Q: A phenylalanine in a loop, with a tryptophan on a nearby strand, marks this site on a DUF5615 domain-containing protein from Mucilaginibacter. The binder is a nanobody.

Target sequence: MKILLDQNISFRVVALLSGLYETIDHVKSLGLTDASDQTIWDYALVNSYTVITFDSDFIDLATLKGTPPKIIWLRFGNSSNLKIANKLLLNADLIRNFITNEDSGIGFLVID

Starting nanobody: QGQLVESGGGLVQPGGSLRLSCADAGSTFNTILTGWYRQAPGKERELVARIIIGSDIKYADFVKGRFTISRDNAKSTLYLQMNSLKPEDTAMYYCAKIVFISPVSGVSYWGQGTRVTVSA

Folding the sequences together gives this model.
């Protein structure tokens, strides 16, 4: 399971999630900080990442283009790095089940 | 199941107006997002306007203030007011919604579309 954190999530969250996923990366560490949402989308598709983001623009892409890549959309508002990491940890089984689900048609998950 | 039915399309002259309606026969209380999309012949489907329930409205750049999206919750109907229509607005117009099917998972539903033709 490979996770890509979008730029609206601090790269410091990567360390807080250590050991939860096979790979967890941030757009900053991949040189994608200045990339368009379409470029990040395409990168995630080619490299089999699931994208975690606060940005509704990725939901618009998922609506138009379908899945993959899978999108996890965080809607719980402005939050500390620790609160973000705790939300993802509390939902870890749900996220794992969503990522590994091979059924078409469910391409995004919303965490409030 | 989610049943979305678009209406209000037709033939109109450049500079004219149309109001598209999308009636939603299904439940709306768990709707996350609802919007209008279009597909011109030979083109990919593209966003026109959408509402994220509770706050966000987004318009495509080509709208440039000419179109207004609105929702009548009492009638479970989404609208698109289209003014100052141009030939490049000629397309099949679709409404879509995203609803929760579980506490955290969403599914999209699409209408069959209504045709808009803008020609002299």

How do they meet?

A: Every structure and binding effect here is computed, and none is measured. Numbering runs sequentially along each chain, without an antibody scheme. That phenylalanine, target Phe108, lies against binder Ile98 in CDR3. In the binder's CDR2, Ile52 rests on target Trp73, Arg50 engages target Ser56 and Asp60, and Lys58 pairs with target Asp57 and Asp60. The framework covers target Thr63 and Leu64.

Q: Quick sanity check on S105G/G106S in CDR3: gain, loss, or wash?

A: A predicted gain, and this mutant becomes the incumbent, the design that later swaps build on and are judged against. Binder Gly106 only grazes the target, whereas Ser106 makes backbone hydrogen bonds with target Gly107 and Phe108 and packs against the latter. Binder Gly105 makes light contact but may help the loop bend into place. Neither swap can be credited alone.

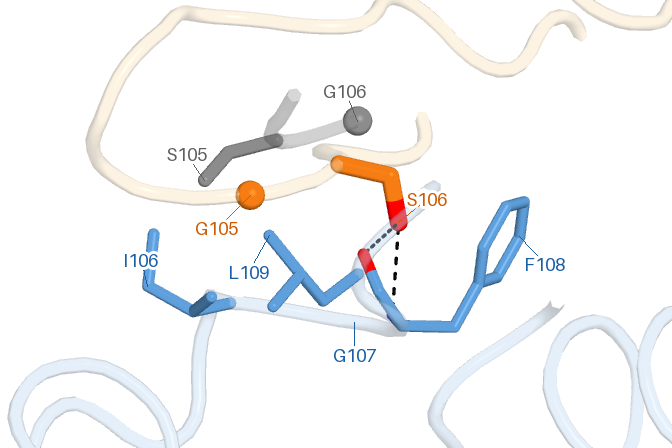
S105G/G106S near target Ile106, Gly107, Phe108 and Leu109, with old side chains gray, new ones orange and target residues blue. Only one of the repeated predictions is pictured each time, with dashes for its possible hydrogen bonds; the text follows the consensus of the predictions, so the two can differ.

Q: If we introduce P103L, should we expect the binder to improve?

A: No, expect no meaningful change, so the incumbent stays. In CDR3, Pro103 brushes target Leu94, and leucine merely brushes target Asn101. Packing against target Ile106 shifts among other binder residues without a net benefit.

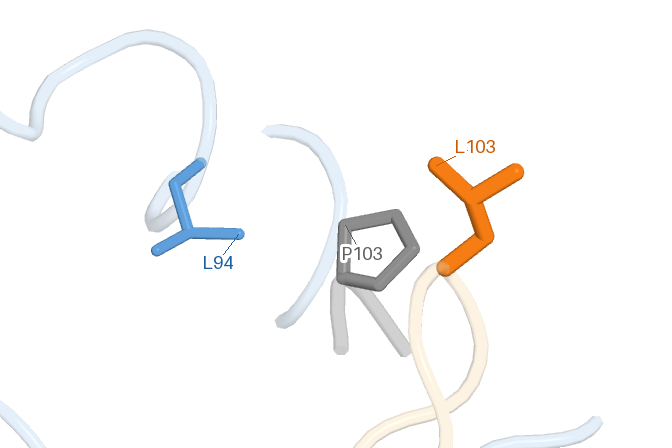
P103L beside target Leu94.

Q: Classify the effect of I98L on predicted affinity: enhancing, neutral, or detrimental?

A: Strongly detrimental. Binder Ile98 lies against both target Thr63 and Phe108, while leucine keeps only Phe108. The side chains are the same size, so shape probably matters: isoleucine branches at the beta carbon, next to the backbone, and leucine one carbon farther out.

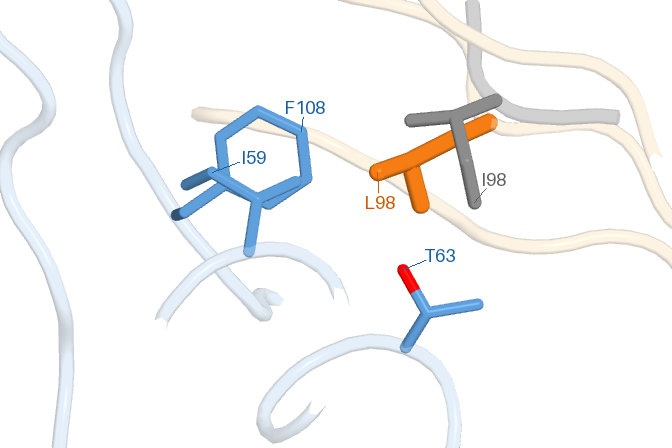
I98L with target Ile59, Thr63 and Phe108.

Q: Is I52H/K58F/F100L/P103M a gain, a loss, or a wash?

A: A large predicted loss, with no reliable placement of the binder. The swaps change the residue resting on target Trp73, remove the charge facing target Asp57 and Asp60, and take away the ring lying against target Leu109 and Val110. Any of these could contribute.

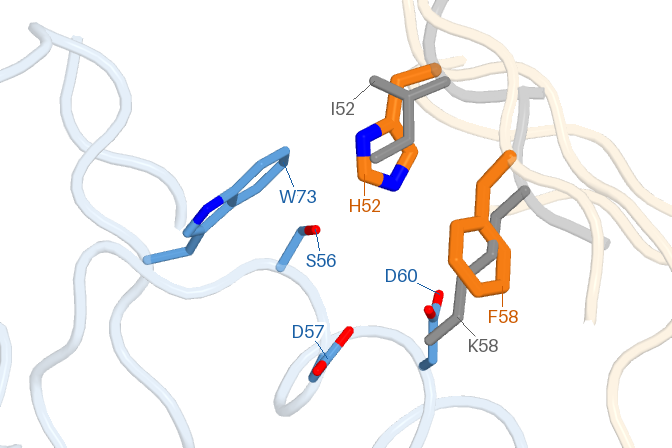
I52H and K58F with target Ser56, Asp57, Asp60 and Trp73.

Q: Should we expect an improvement from R50D?

A: No, expect a steep decline. Binder Arg50 hydrogen-bonds to target Ser56 and forms a salt bridge with target Asp60. The mutant has no trustworthy docked structure, plausibly because aspartate is too short for those contacts and brings negative charge to an acidic patch.

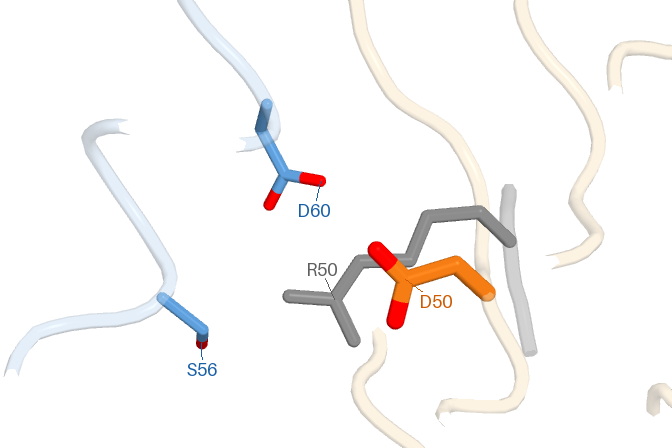
R50D with target Ser56 and Asp60.

Q: How would you classify I98Y?

A: Detrimental, by prediction. Tyrosine keeps the packing against target Thr63 and Phe108 and adds a hydrogen bond to the backbone of target Ala62. The contacts don't explain the decline, though the ring may be awkwardly large here.

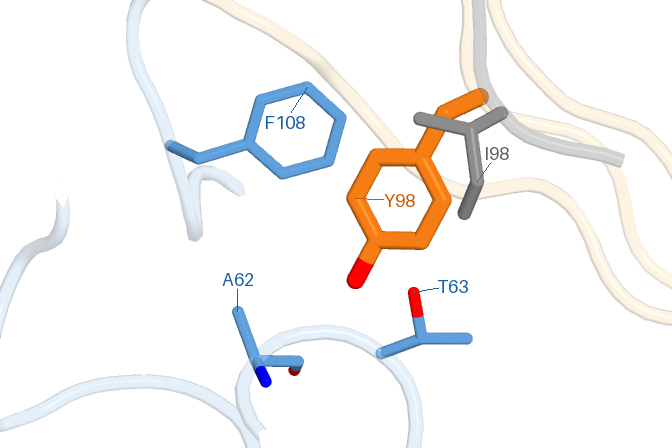
I98Y with target Ala62, Thr63 and Phe108.

Q: Gain, loss, or wash for I32Y/I98T/S106Y/V107E?

A: A predicted loss. In CDR1, position 32 trades packing on target Phe108 for a glancing contact with target Arg75. Binder Thr98 loses target Thr63, binder Tyr106 lacks the serine's hydrogen bonds, and binder Glu107 finds no steady partner. The cost cannot be assigned to one swap.

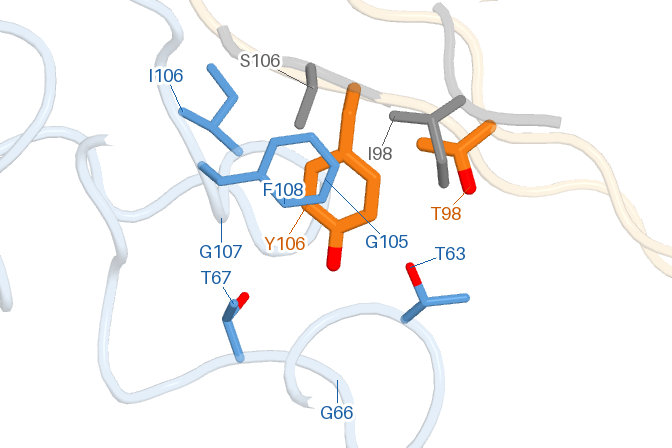
S106Y and I98T with target Thr63, Ile106, Gly107 and Phe108.

Q: If we introduce I32G/I98L, should the binder improve?

A: No, expect a decline. Binder Gly32 has no side chain to lay against target Phe108, and binder Ser106 loses its hydrogen bonds to that residue. Yet Leu98 reaches target Thr63 here, and binder Phe100 picks up target Trp73 and Phe108, which may be why the drop is milder than with I98L alone.

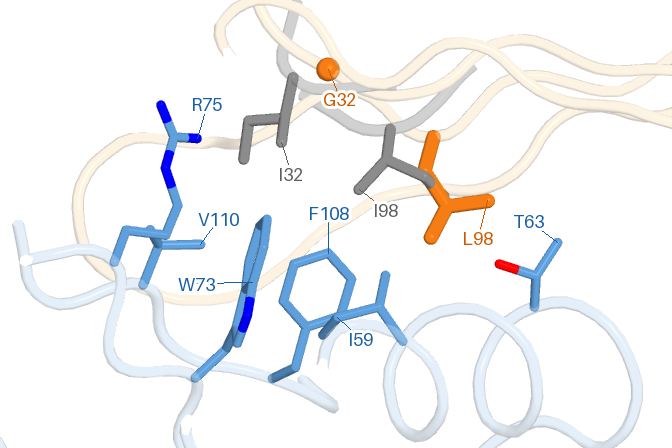
I32G/I98L with target Thr63, Trp73, Phe108 and Val110.

Q: Is V107P enhancing, neutral, or detrimental?

A: Severely detrimental in the prediction, which yields no dependable binding arrangement. Binder Val107 only skims target Gly105 and Ile106, so lost contacts explain little. Proline restricts the backbone, which may not suit CDR3 with its present sequence.

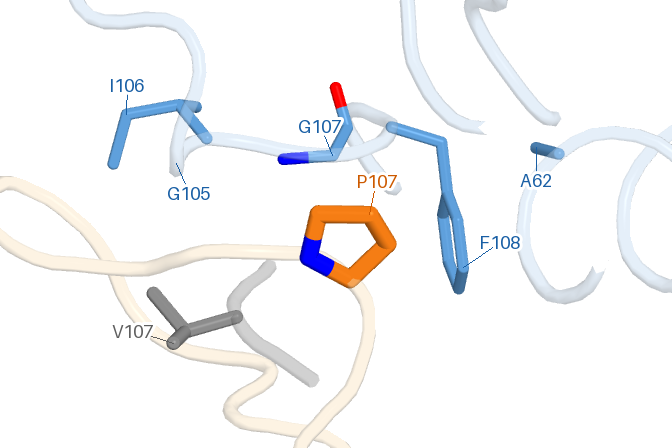
V107P laid onto the incumbent's pose, near target Gly105, Ile106, Gly107 and Phe108.

Q: Quick check on R50A/I53Y/K58S/I98V: gain, loss, or wash?

A: A heavy predicted loss, and the binder's position is uncertain. Both positive side chains that pair with the target's aspartates are gone, which is a likely cause. The separate effects of I53Y and I98V cannot be read from this mutant.

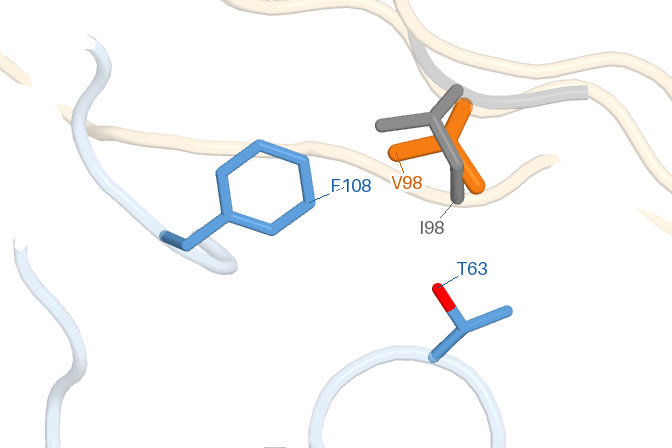
I98V laid onto the incumbent's pose, with target Thr63 and Phe108.

Q: Would S106V/V107M be expected to help?

A: No, expect about the same, and the incumbent stays. Binder Val106 gives up the serine's hydrogen bonds but packs against target Ile106 and Phe108, while Met107 hardly engages. Binder Val104 leaves target Ile106 for Leu94 and Leu109 and gains a backbone hydrogen bond with target Val110. The exchanges appear to cancel.

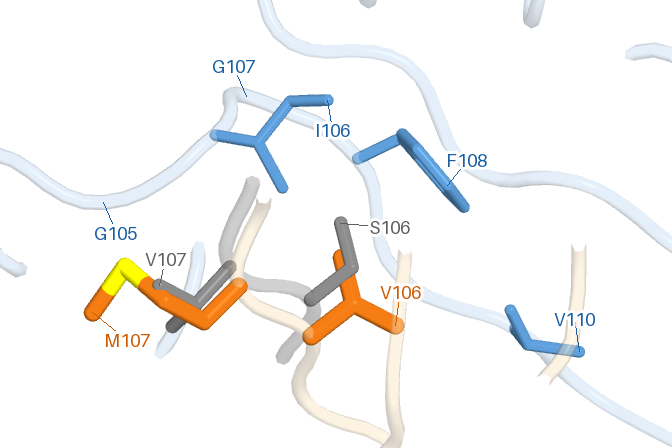
S106V/V107M with target Gly105, Ile106, Phe108 and Val110.

Q: Classify I52Y: enhancing, neutral, or detrimental?

A: Predicted to be strongly detrimental. Like isoleucine, tyrosine rests on target Trp73, and it also reaches target Arg75, so the contacts alone don't account for this. Its bulk may disturb the fit of CDR2.

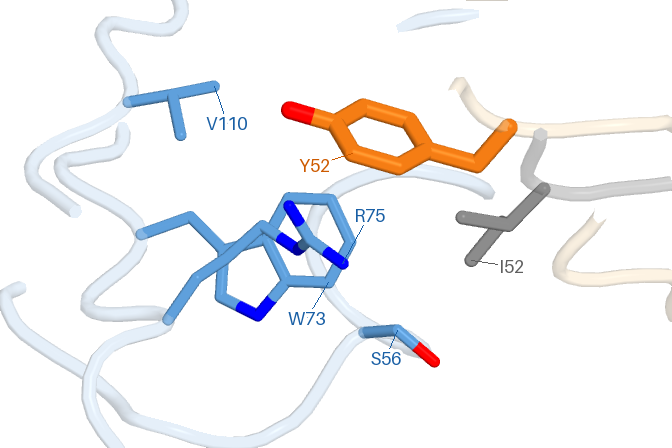
I52Y with target Ser56, Trp73, Arg75 and Val110.

Q: And R50K/S106T: gain, loss, or wash?

A: A large computed loss, without a credible complex. Lysine keeps the charge but lacks arginine's broad guanidinium group, which may be needed to engage target Ser56 and Asp60 together. Threonine also adds a methyl group beside the hydrogen bonds to the target loop, so either swap could be responsible.

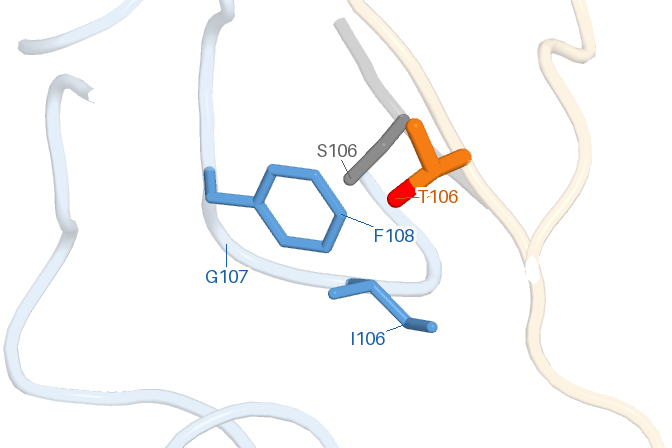
S106T with target Ile106, Gly107 and Phe108.

Q: If we introduce R50Q/P103A/S106K/V107T, should we expect improvement?

A: No, expect a sharp decline, with no settled pose. Neutral glutamine cannot replace the salt bridge from binder Arg50 to target Asp60, and the CDR3 swaps may also upset the backbone pairing with target Gly107 and Phe108.

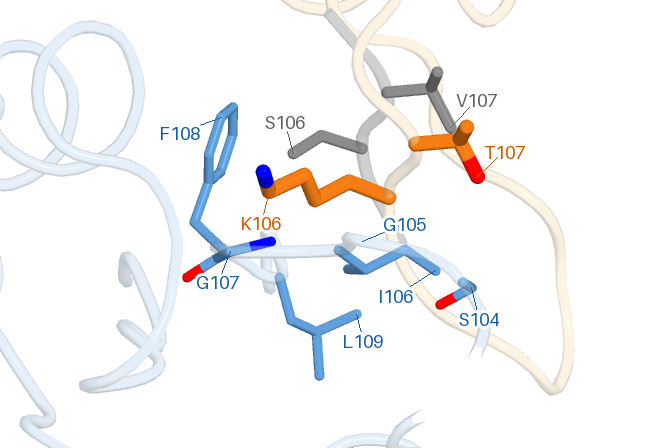
S106K and V107T beside the target stretch from Ser104 to Leu109.

Q: Which class does R50K/K58N/P103V/G105V fall into?

A: Highly detrimental, as modelled, and too uncertain in position to read new contacts. Both partners of the target's acidic patch are altered, and valine takes away the backbone freedom of binder Gly105. Every mutant so far that replaces Arg50 fares badly, though only R50D isolates that position.

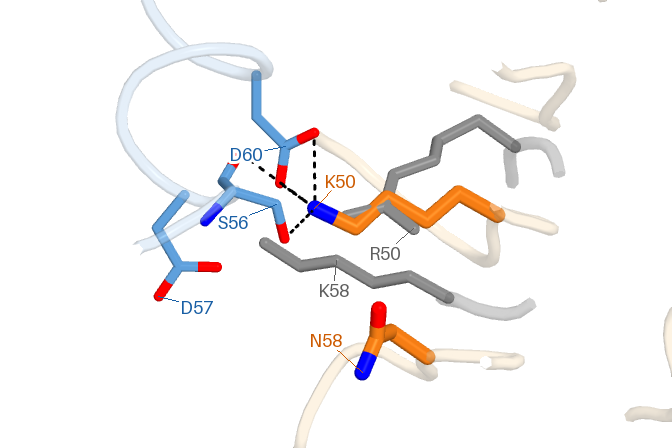
R50K and K58N with target Ser56, Asp57 and Asp60.

Q: Quick sanity check on I98V alone: gain, loss, or wash?

A: A predicted gain, making this the new incumbent. Valine touches target Thr63 and Phe108 just as isoleucine does, so no new contact explains it. Given the declines with leucine and tyrosine, a compact, beta-branched hydrophobic side chain seems to fit this space most easily.

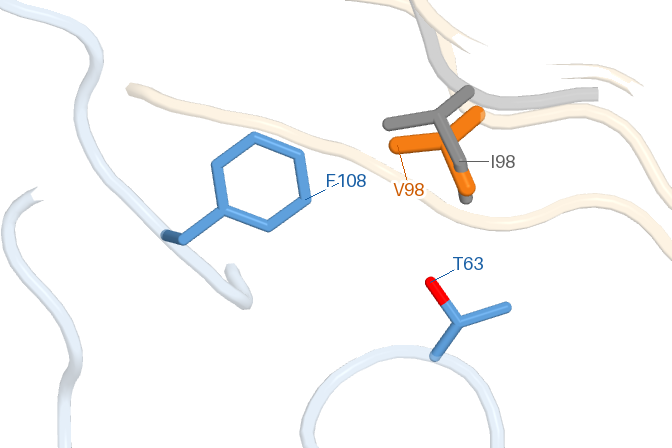
I98V with target Thr63 and Phe108.

Q: If we add I32L/P103G/V104Y/V107P, should we expect the binder to improve?

A: Yes, improvement is expected, and this mutant takes over. Binder Leu32 keeps target Phe108 and adds Trp73. Binder Tyr104 spans target Phe98, Ile106 and Leu109, where valine reaches only Ile106. Binder Gly103 pairs its backbone with target Val110, and the backbone bonds to target Gly107 and Phe108 pass from binder Ser106 to Gly105. Binder Ser108 gains a hydrogen bond to the backbone of target Thr63, while binder Phe100 lets go of target Leu109.

Binder Pro107, so damaging alone, now nestles against target Gly105 and Ile106. The rearranged loop may accommodate its rigidity, though no single swap can claim the gain.

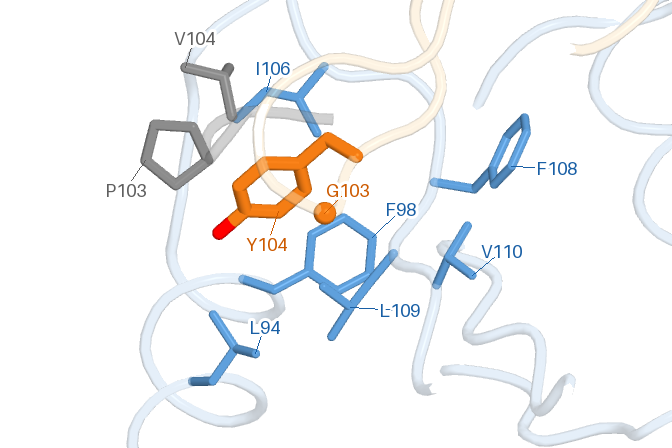
V104Y and P103G, with the old binder laid onto the new pose, near target Phe98, Ile106, Leu109 and Val110.

Q: Which design comes out best overall?

A: That one, carrying I32L/I98V/P103G/V104Y/S105G/G106S/V107P. It is predicted to be far better than the start, with a confidently modelled interface.

Final nanobody: QGQLVESGGGLVQPGGSLRLSCADAGSTFNTLLTGWYRQAPGKERELVARIIIGSDIKYADFVKGRFTISRDNAKSTLYLQMNSLKPEDTAMYYCAKVVFISGYGSPSYWGQGTRVTVSA

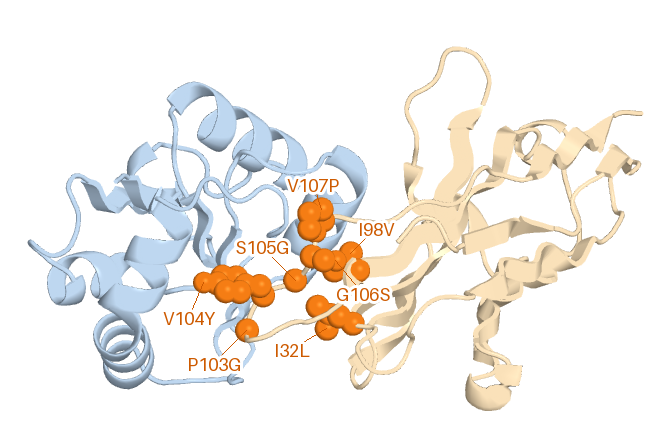
The whole final complex, with the target pale blue, the binder pale orange and side chains that differ from the start as orange spheres.

Q: What does this target want from a binder?

A: The predictions favor positive charge facing target Asp57 and Asp60, supplied by binder Arg50 and Lys58. Around target Trp73, Phe108 and Thr63 they favor modest aliphatic side chains, namely binder Leu32, Ile52 and Val98, while framework Tyr37, Arg45 and Trp110 cover target Leu64. They also favor a CDR3 whose backbone pairs with target Gly107, Phe108 and Val110, here through binder Gly103 and Gly105, with Tyr104 and Pro107 packing alongside.

They argue against replacing binder Arg50, putting tyrosine at binder position 52, or putting leucine or tyrosine at 98. Proline at binder position 107 is favored only together with its accompanying swaps, so those are best carried as a set.